User: The target is the Ada polyprotein from Gammaproteobacteria, possibly just one domain: MKDDQRWQSVLARDPNADGEFVFAVRTTGIFCRPSCRARHALRENVSFYANASEALAAGFRPCKRCQPDKANPRQHRLDKITHACRLLEQETPVTLEALADQVAMSPFHLHRLFKATTGMTPKAWQQAWRARR

The starting binder is a nanobody, numbered sequentially along its chain: QVQLVETGGGLVQAGGSLRLSCAASGNISGIYDMGWFRQAPGKQRELVAAIFSDGTKYYADSVKGRFTISRDNTKGSVYLQMNSLKPEDTAVYYCAADVKRGGGYYVTYWGRGTQVTVSS

Co-folded model of the target and the binder:
């Protein structure tokens, strides 16, 4: 992706570009995600970095409004639950603690989040999958 | 650091009752969710009951109506009252607790386990 295409994504505040790059503003010393709602700087003051780590290494600080240095917590949690569902959809039984380890969560936290997200416990999910076969 | 110690296990006849206790020691102010797991011989360890920080409880289907979980937040203790015990309940029972750490992470601590044997 060329910088002109990156700039068009920033101008559009395109959330689909989030995670692809960050943009940094020379005059403020701040870097943002493409979808950031903050007022846009002049193009001449903007540079692009592949990720937050590279922007930090270049001396920029993260925007407090869009928090480009932090994972998208909601999507990250949804991705973990989706992964947990796929792990449960197999013949081999999976313990709650093994499942939690594979998605980097505590067993109690995974159990609550899984139920809040899917409406069922991990055990019930696996039982339902087995019953459909 | 938190240490968990289970007591109350033993040998009991089918239909009998046992009460498991789990005492937490160390820095217990951060204890959040607590629960009981069990591991029968040749089987994987499974969650039996949990009591979450908001007071809600979970029971495995195999123990609903027979087991009751409770906690004493001031002592950092969790209890499992086990009634109408069956040979299938024979297992090592483990206490577990989540402890909240800085940065929003939880660390799970485990007890050493206590043996429960239910004879027919």
């Amino acid at each position: 992706m060329k910088d002109d295409q990156r700039w068009q994504s920033v101008l559009a505040r395109d959330p689909n570009a989030d995670g692809e790059f960050v943009f940094a503003v020379r005059t403020t010393g701040i870097f943002c995600r493409p979808s950031c709602r903050a007022r846009h700087a002049l193009r001449e003051n903007v540079s692009f970095y592949a990720n937050a780590s590279e922007a930090l290494a270049a001396g920029f600080r993260p925007c407090k409004r869009c928090q480009p240095d932090k994972a998208n917590p909601r999507q990250h949690r949804l991705d973990k639950i989706t992964h947990a569902c796929r792990l449960l959809e197999q013949e081999t039984p999976v313990t709650l603690e093994a499942l939690a380890d594979q998605v980097a969560m505590s067993p109690f936290h995974l159990h609550r989040l899984f139920k809040a997200t899917t409406g069922m416990t991990p055990k019930a999910w696996q039982q339902a999958w087995r019953a459909r076969r | 650091q938190v240490q968990l110690v289970e007591t109350g296990g033993g040998l009991v006849q089918a239909g009998g009752s046992l009460r498991l206790s789990c005492a937490a020691s160390g820095n217990i102010s951060g204890i959040y969710d607590m629960g009981w797991f069990r591991q029968a011989p040749g089987k994987q360890r499974e969650l039996v009951a949990a009591i979450f920080s908001d007071g809600t409880k979970y029971y495995a289907d195999s123990v609903k109506g027979r087991f009751t979980i409770s906690r004493d937040n001031t002592k950092g203790s969790v209890y499992l009252q086990m009634n109408s015990l069956k040979p299938e309940d024979t297992a090592v029972y483990y206490c577990a607790a989540d402890v909240k750490r800085g940065g929003g992470y939880y660390v799970t601590y485990w007890g050493r386990g206590t043996q429960v044997t239910v004879s027919s």

Where do they meet?

Reply: Around target F108, on a helix, which binder D33, F37, A50, F52, A96 and D98 surround. Binder D33 and R45 form salt bridges with target R112 and E97, and binder D98 hydrogen-bonds to target S106. All structures and binding effects here are computed, not measured, and may be mistaken.

User: After Y32E+M34I, does the binder attach better?

Reply: Yes, it is predicted to, and this becomes the baseline. In CDR1, position 32 makes no steady contact before or after, and 34 still only grazes target F108. Elsewhere, binder D33 now packs against target R112, and binder Y106 hydrogen-bonds to it. Any benefit seems indirect, and neither swap can be singled out.

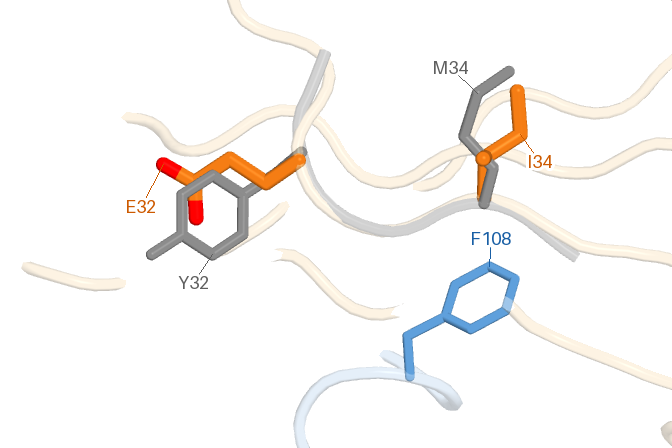
Y32E+M34I near target F108, with old side chains gray, new ones orange and target residues blue. These views use one predicted model apiece and draw its polar contacts as dashes; only those that persist from model to model count as bonds in the text.

User: What happens to binding with F52Y+G103M+T108I?

Reply: It is predicted to deteriorate, so the baseline stays. In CDR2, F52 lies against target F108, H111 and R112. Tyrosine keeps R112 and hydrogen-bonds to H111, but leaves F108 as the pose shifts. In CDR3, M103 reaches target M1 and E20, and I108 settles against target P107 and F108. These additions may not repay the lost aromatic packing.

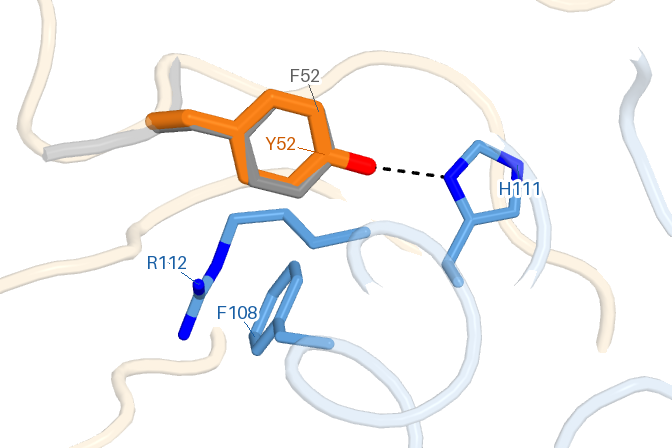
F52Y beside target F108, H111 and R112.

User: Is I34M+K100R+G104D neutral?

Reply: No, it is predicted to be beneficial, and becomes the baseline. In CDR3, G104 only brushes target H109, whereas aspartate packs against H109 and R77 and forms a salt bridge with R77. That charge pairing is the likeliest explanation, though it is not isolated. The restored M34 still grazes target F108, and position 100 remains without steady contact.

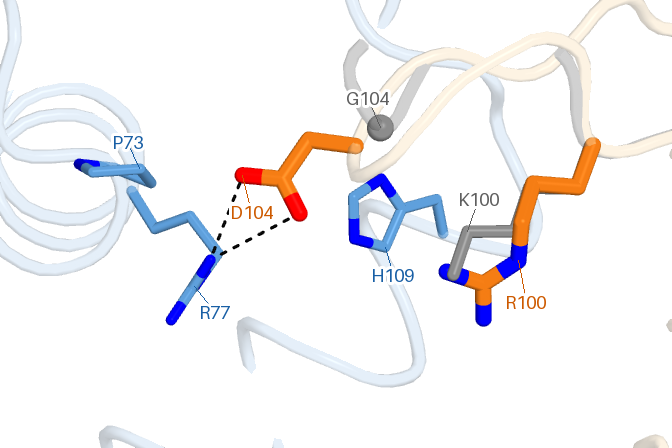
G104D and K100R, with target P73, R77 and H109.

User: Could D98N+Y105R+T108E weaken the interaction?

Reply: Yes, the prediction is much weaker binding, so we drop these CDR3 swaps. N98 stays against target F108 but lacks aspartate's charge and its hydrogen bond to target S106. Binder E108, barely involved as threonine, takes over that bond, while 105 stays out of contact. The pose shifts and binder R45 loses its salt bridge to target E97, so relocating the bond seems a poor substitute.

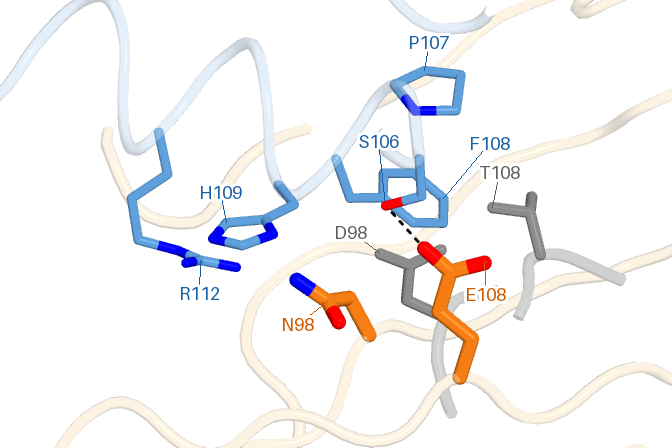
D98N and T108E near target S106, P107 and F108.

User: Give me a call on D104R+Y105S: keep, cut or indifferent?

Reply: Cut; modelled binding worsens. Arginine puts a positive charge beside target R77, probably turning attraction into repulsion. Position 105 has no steady contact either way. Binder E46 gains a salt bridge to target K123, but binder D33 loses its own to target R112.

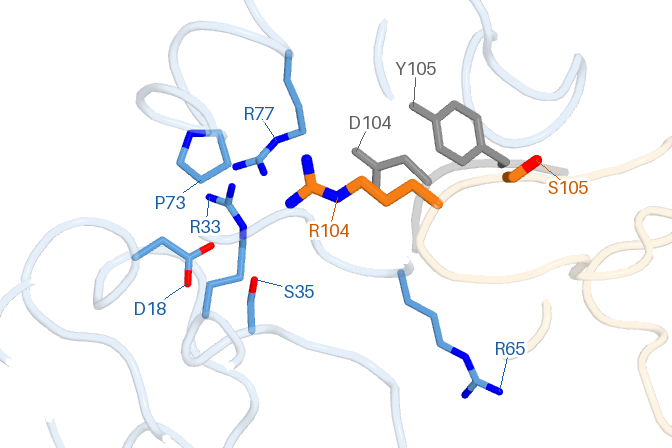
D104R+Y105S, with target residues including P73 and R77.

User: Does G35M+Y105Q make it attach better?

Reply: No, it is expected to attach far less well, and we discard it. The variant has no reliable pose, so its contacts are unknown. In the baseline, Y105 has no steady partner, while G35 in CDR1 just touches target F108. Methionine might crowd the space that glycine leaves for the ring.

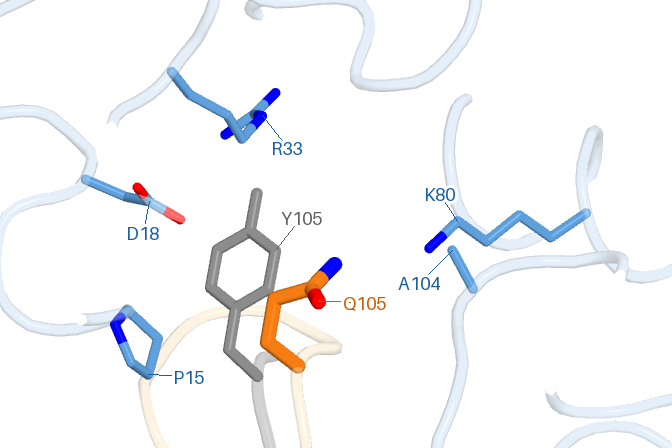
Y105Q laid onto the baseline pose, with target P15, D18 and R33.

User: What happens when the binder carries M34F+D98V?

Reply: Predicted binding deteriorates sharply, and the baseline stands. F34 grazes target F108 just as methionine does. V98 packs against target F108 and R112, but its side chain cannot hydrogen-bond to target S106, and the binder docks differently. Losing that polar anchor is a plausible cause.

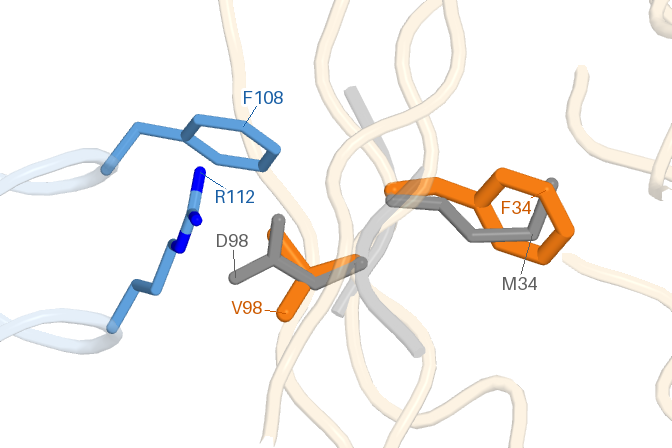
M34F+D98V with target F108 and R112.

User: Is D33E+A97V+V107A a neutral change?

Reply: No, it is predicted to be detrimental, so it is dropped. In CDR1, glutamate keeps the charge and the contact with target F108, but trades the R112 salt bridge for a hydrogen bond to target H109. The pose shifts, and binder D104 loses target R77. In CDR3, 97 still skims F108 and 107 stays clear. Side-chain length at 33 may matter alongside charge.

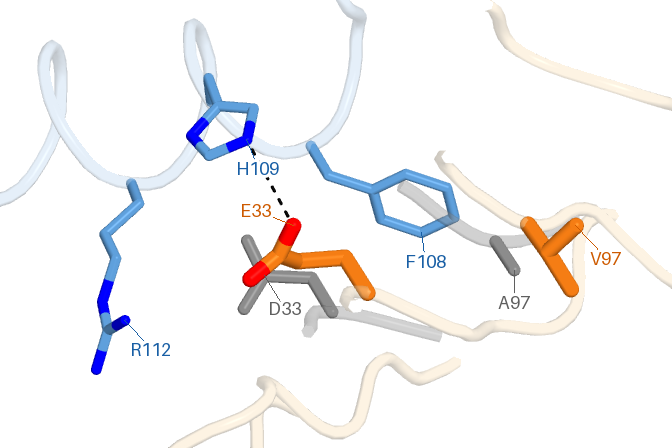
D33E and A97V near target F108, H109 and R112.

User: Could G102S+D104G weaken it?

Reply: Yes, it is expected to, and we keep the baseline. Glycine at 104 gives up both the salt bridge to target R77 and the packing on target H109. Since CDR3 position 102 has no steady contact in either form, losing the aspartate is the likelier cause.

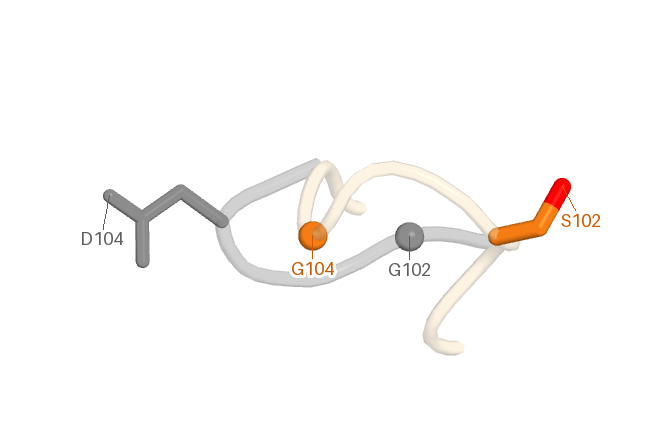
G102S+D104G, with no target residue close enough to draw.

User: Keep, cut or indifferent on D33F+R101E+D104G?

Reply: Cut; computed binding is far worse, with no dependable pose. R101 in CDR3 has no steady contact to lose, but the other swaps remove the acids paired with target R112 and R77. Losing both salt bridges could explain it.

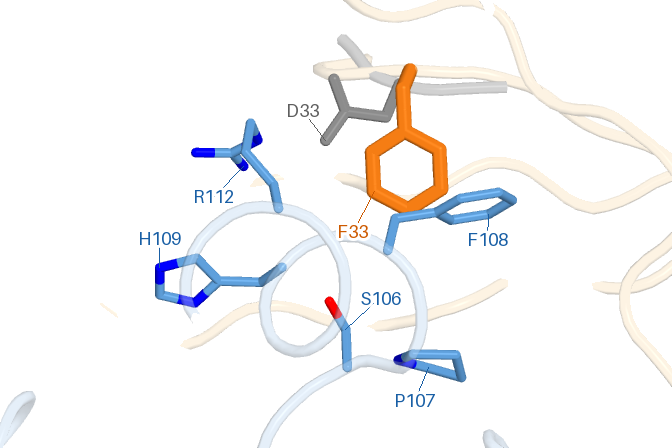
D33F laid onto the baseline pose, near target F108, H109 and R112.

User: Does the binder attach better after D33E+A96V?

Reply: No, far less well in the prediction, so neither swap stays. E33 again keeps target F108 but loses R112, which pairs with binder D54 in a shifted pose. At the base of CDR3, valine touches F108 as alanine does, though its bulk may displace the ring. Binder F52 and Y58 lose target H111 and T121, respectively.

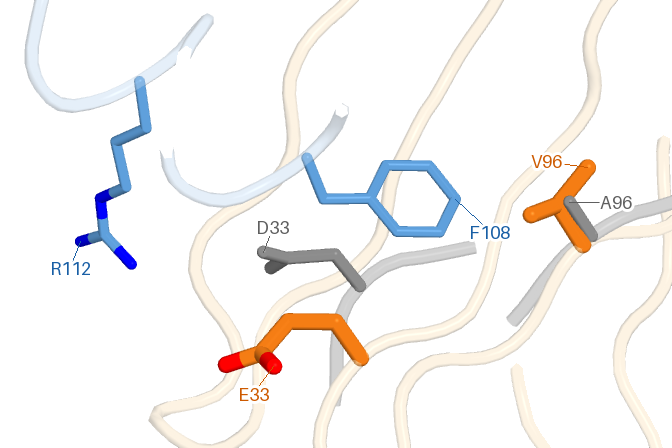
D33E+A96V beside target F108 and R112.

User: What does D98L+V107Y do to binding?

Reply: It is predicted to deteriorate greatly, so the baseline holds. No trustworthy pose emerges. V107 has no steady contact to give up, whereas leucine removes the carboxylate that bonds to target S106. That fits the other replacements at 98, although each comes with additional swaps.

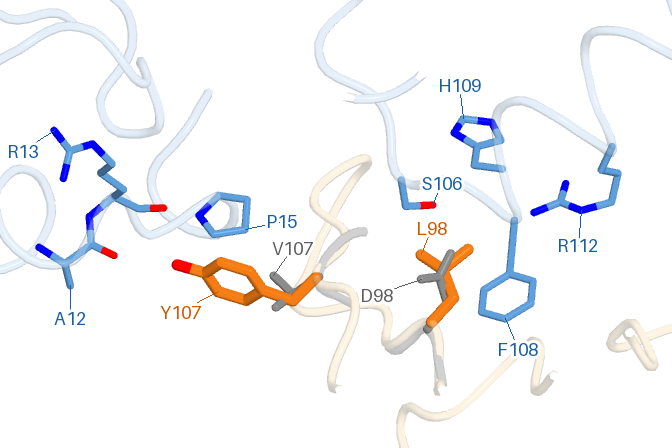
D98L+V107Y laid onto the baseline pose, with target S106, F108 and R112.

User: Is F52Y+D104A+Y106W neutral?

Reply: No, it is modelled as detrimental and is set aside. The pose shifts, and Y52 keeps only target R112, again leaving F108. A104 loses target R77 and H109 and merely brushes E20. In CDR3, W106 preserves tyrosine's packing on H109, so the first two swaps look more suspect.

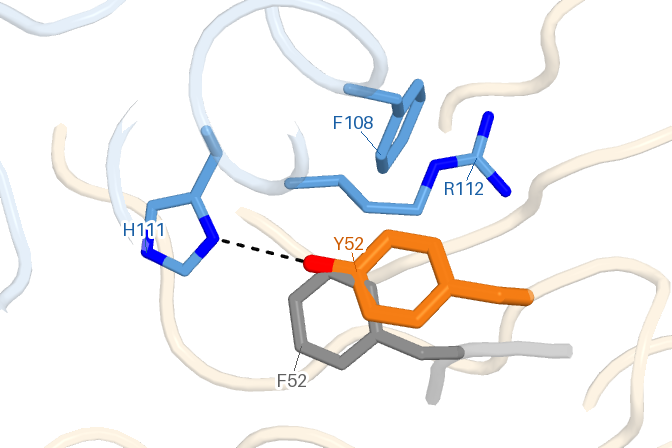
F52Y near target F108, H111 and R112.

User: Could A50P+R101I+Y106P weaken the interaction?

Reply: Yes, weaker binding is predicted, so we leave these out. P50 in CDR2 retains alanine's contact with target F108, and 101 remains uninvolved. P106 loses the aromatic packing on target H109, and the unchanged binder D104 lets go of both R77 and H109. Proline may be reshaping CDR3.

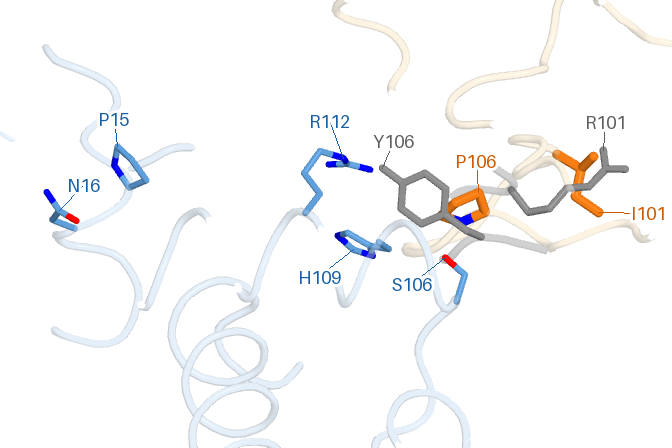
Y106P and R101I, with target S106, H109 and R112.

User: What is your call on D33W+R101W?

Reply: Cut; predicted binding is much worse. W33 packs against target F108 and R112 but cannot form aspartate's salt bridge, and the binder adopts a different pose. Position 101 still has no steady contact. A large ring appears to be no replacement for the short acid at 33.

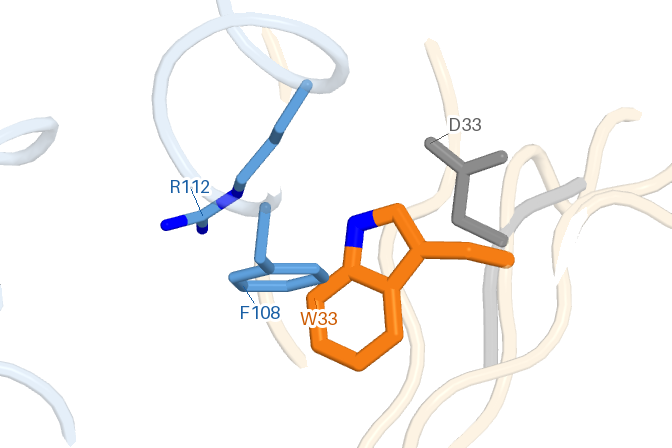
D33W beside target F108 and R112.

User: Which design is best overall?

Reply: The baseline from the third step, carrying Y32E+K100R+G104D. It is predicted to bind far better than the start, with a confidently modelled interface: QVQLVETGGGLVQAGGSLRLSCAASGNISGIEDMGWFRQAPGKQRELVAAIFSDGTKYYADSVKGRFTISRDNTKGSVYLQMNSLKPEDTAVYYCAADVRRGGDYYVTYWGRGTQVTVSS

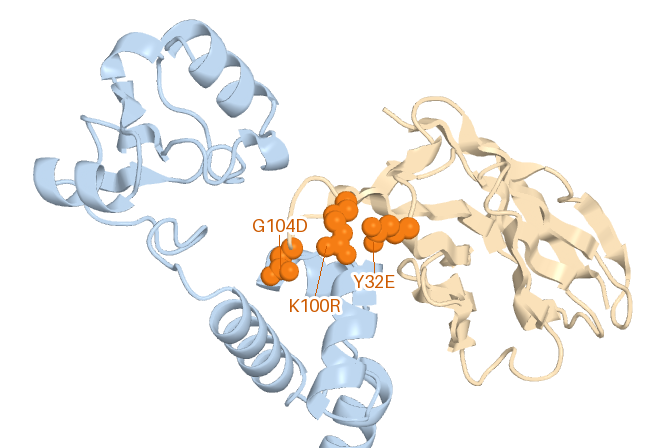
The final complex, with the target pale blue, the binder pale orange and side chains that differ from the start as orange spheres.

User: What does this target want from a binder?

Reply: The predictions favor a close-fitting pocket for target F108, with aromatic binder F37 and F52 and small G35, A50 and A96. Around it they favor three binder aspartates: D33 for target R112, D98 for target S106 and D104 for target R77. Every variant replacing one of them fares worse, although always alongside other swaps.

Aromatic binder Y106 covers target H109, and Y58 covers H111 and T121. In the framework, Q44 meets target T95, hydrophobic L47 meets target L96, and positive R45 and aromatic W110 meet target E97.

The predictions argue against a longer or uncharged side chain at binder 33, a neutral one at 98 and a positive one facing target R77. More tentatively, they disfavor tyrosine at 52, proline at 106 and extra bulk in the pocket for target F108.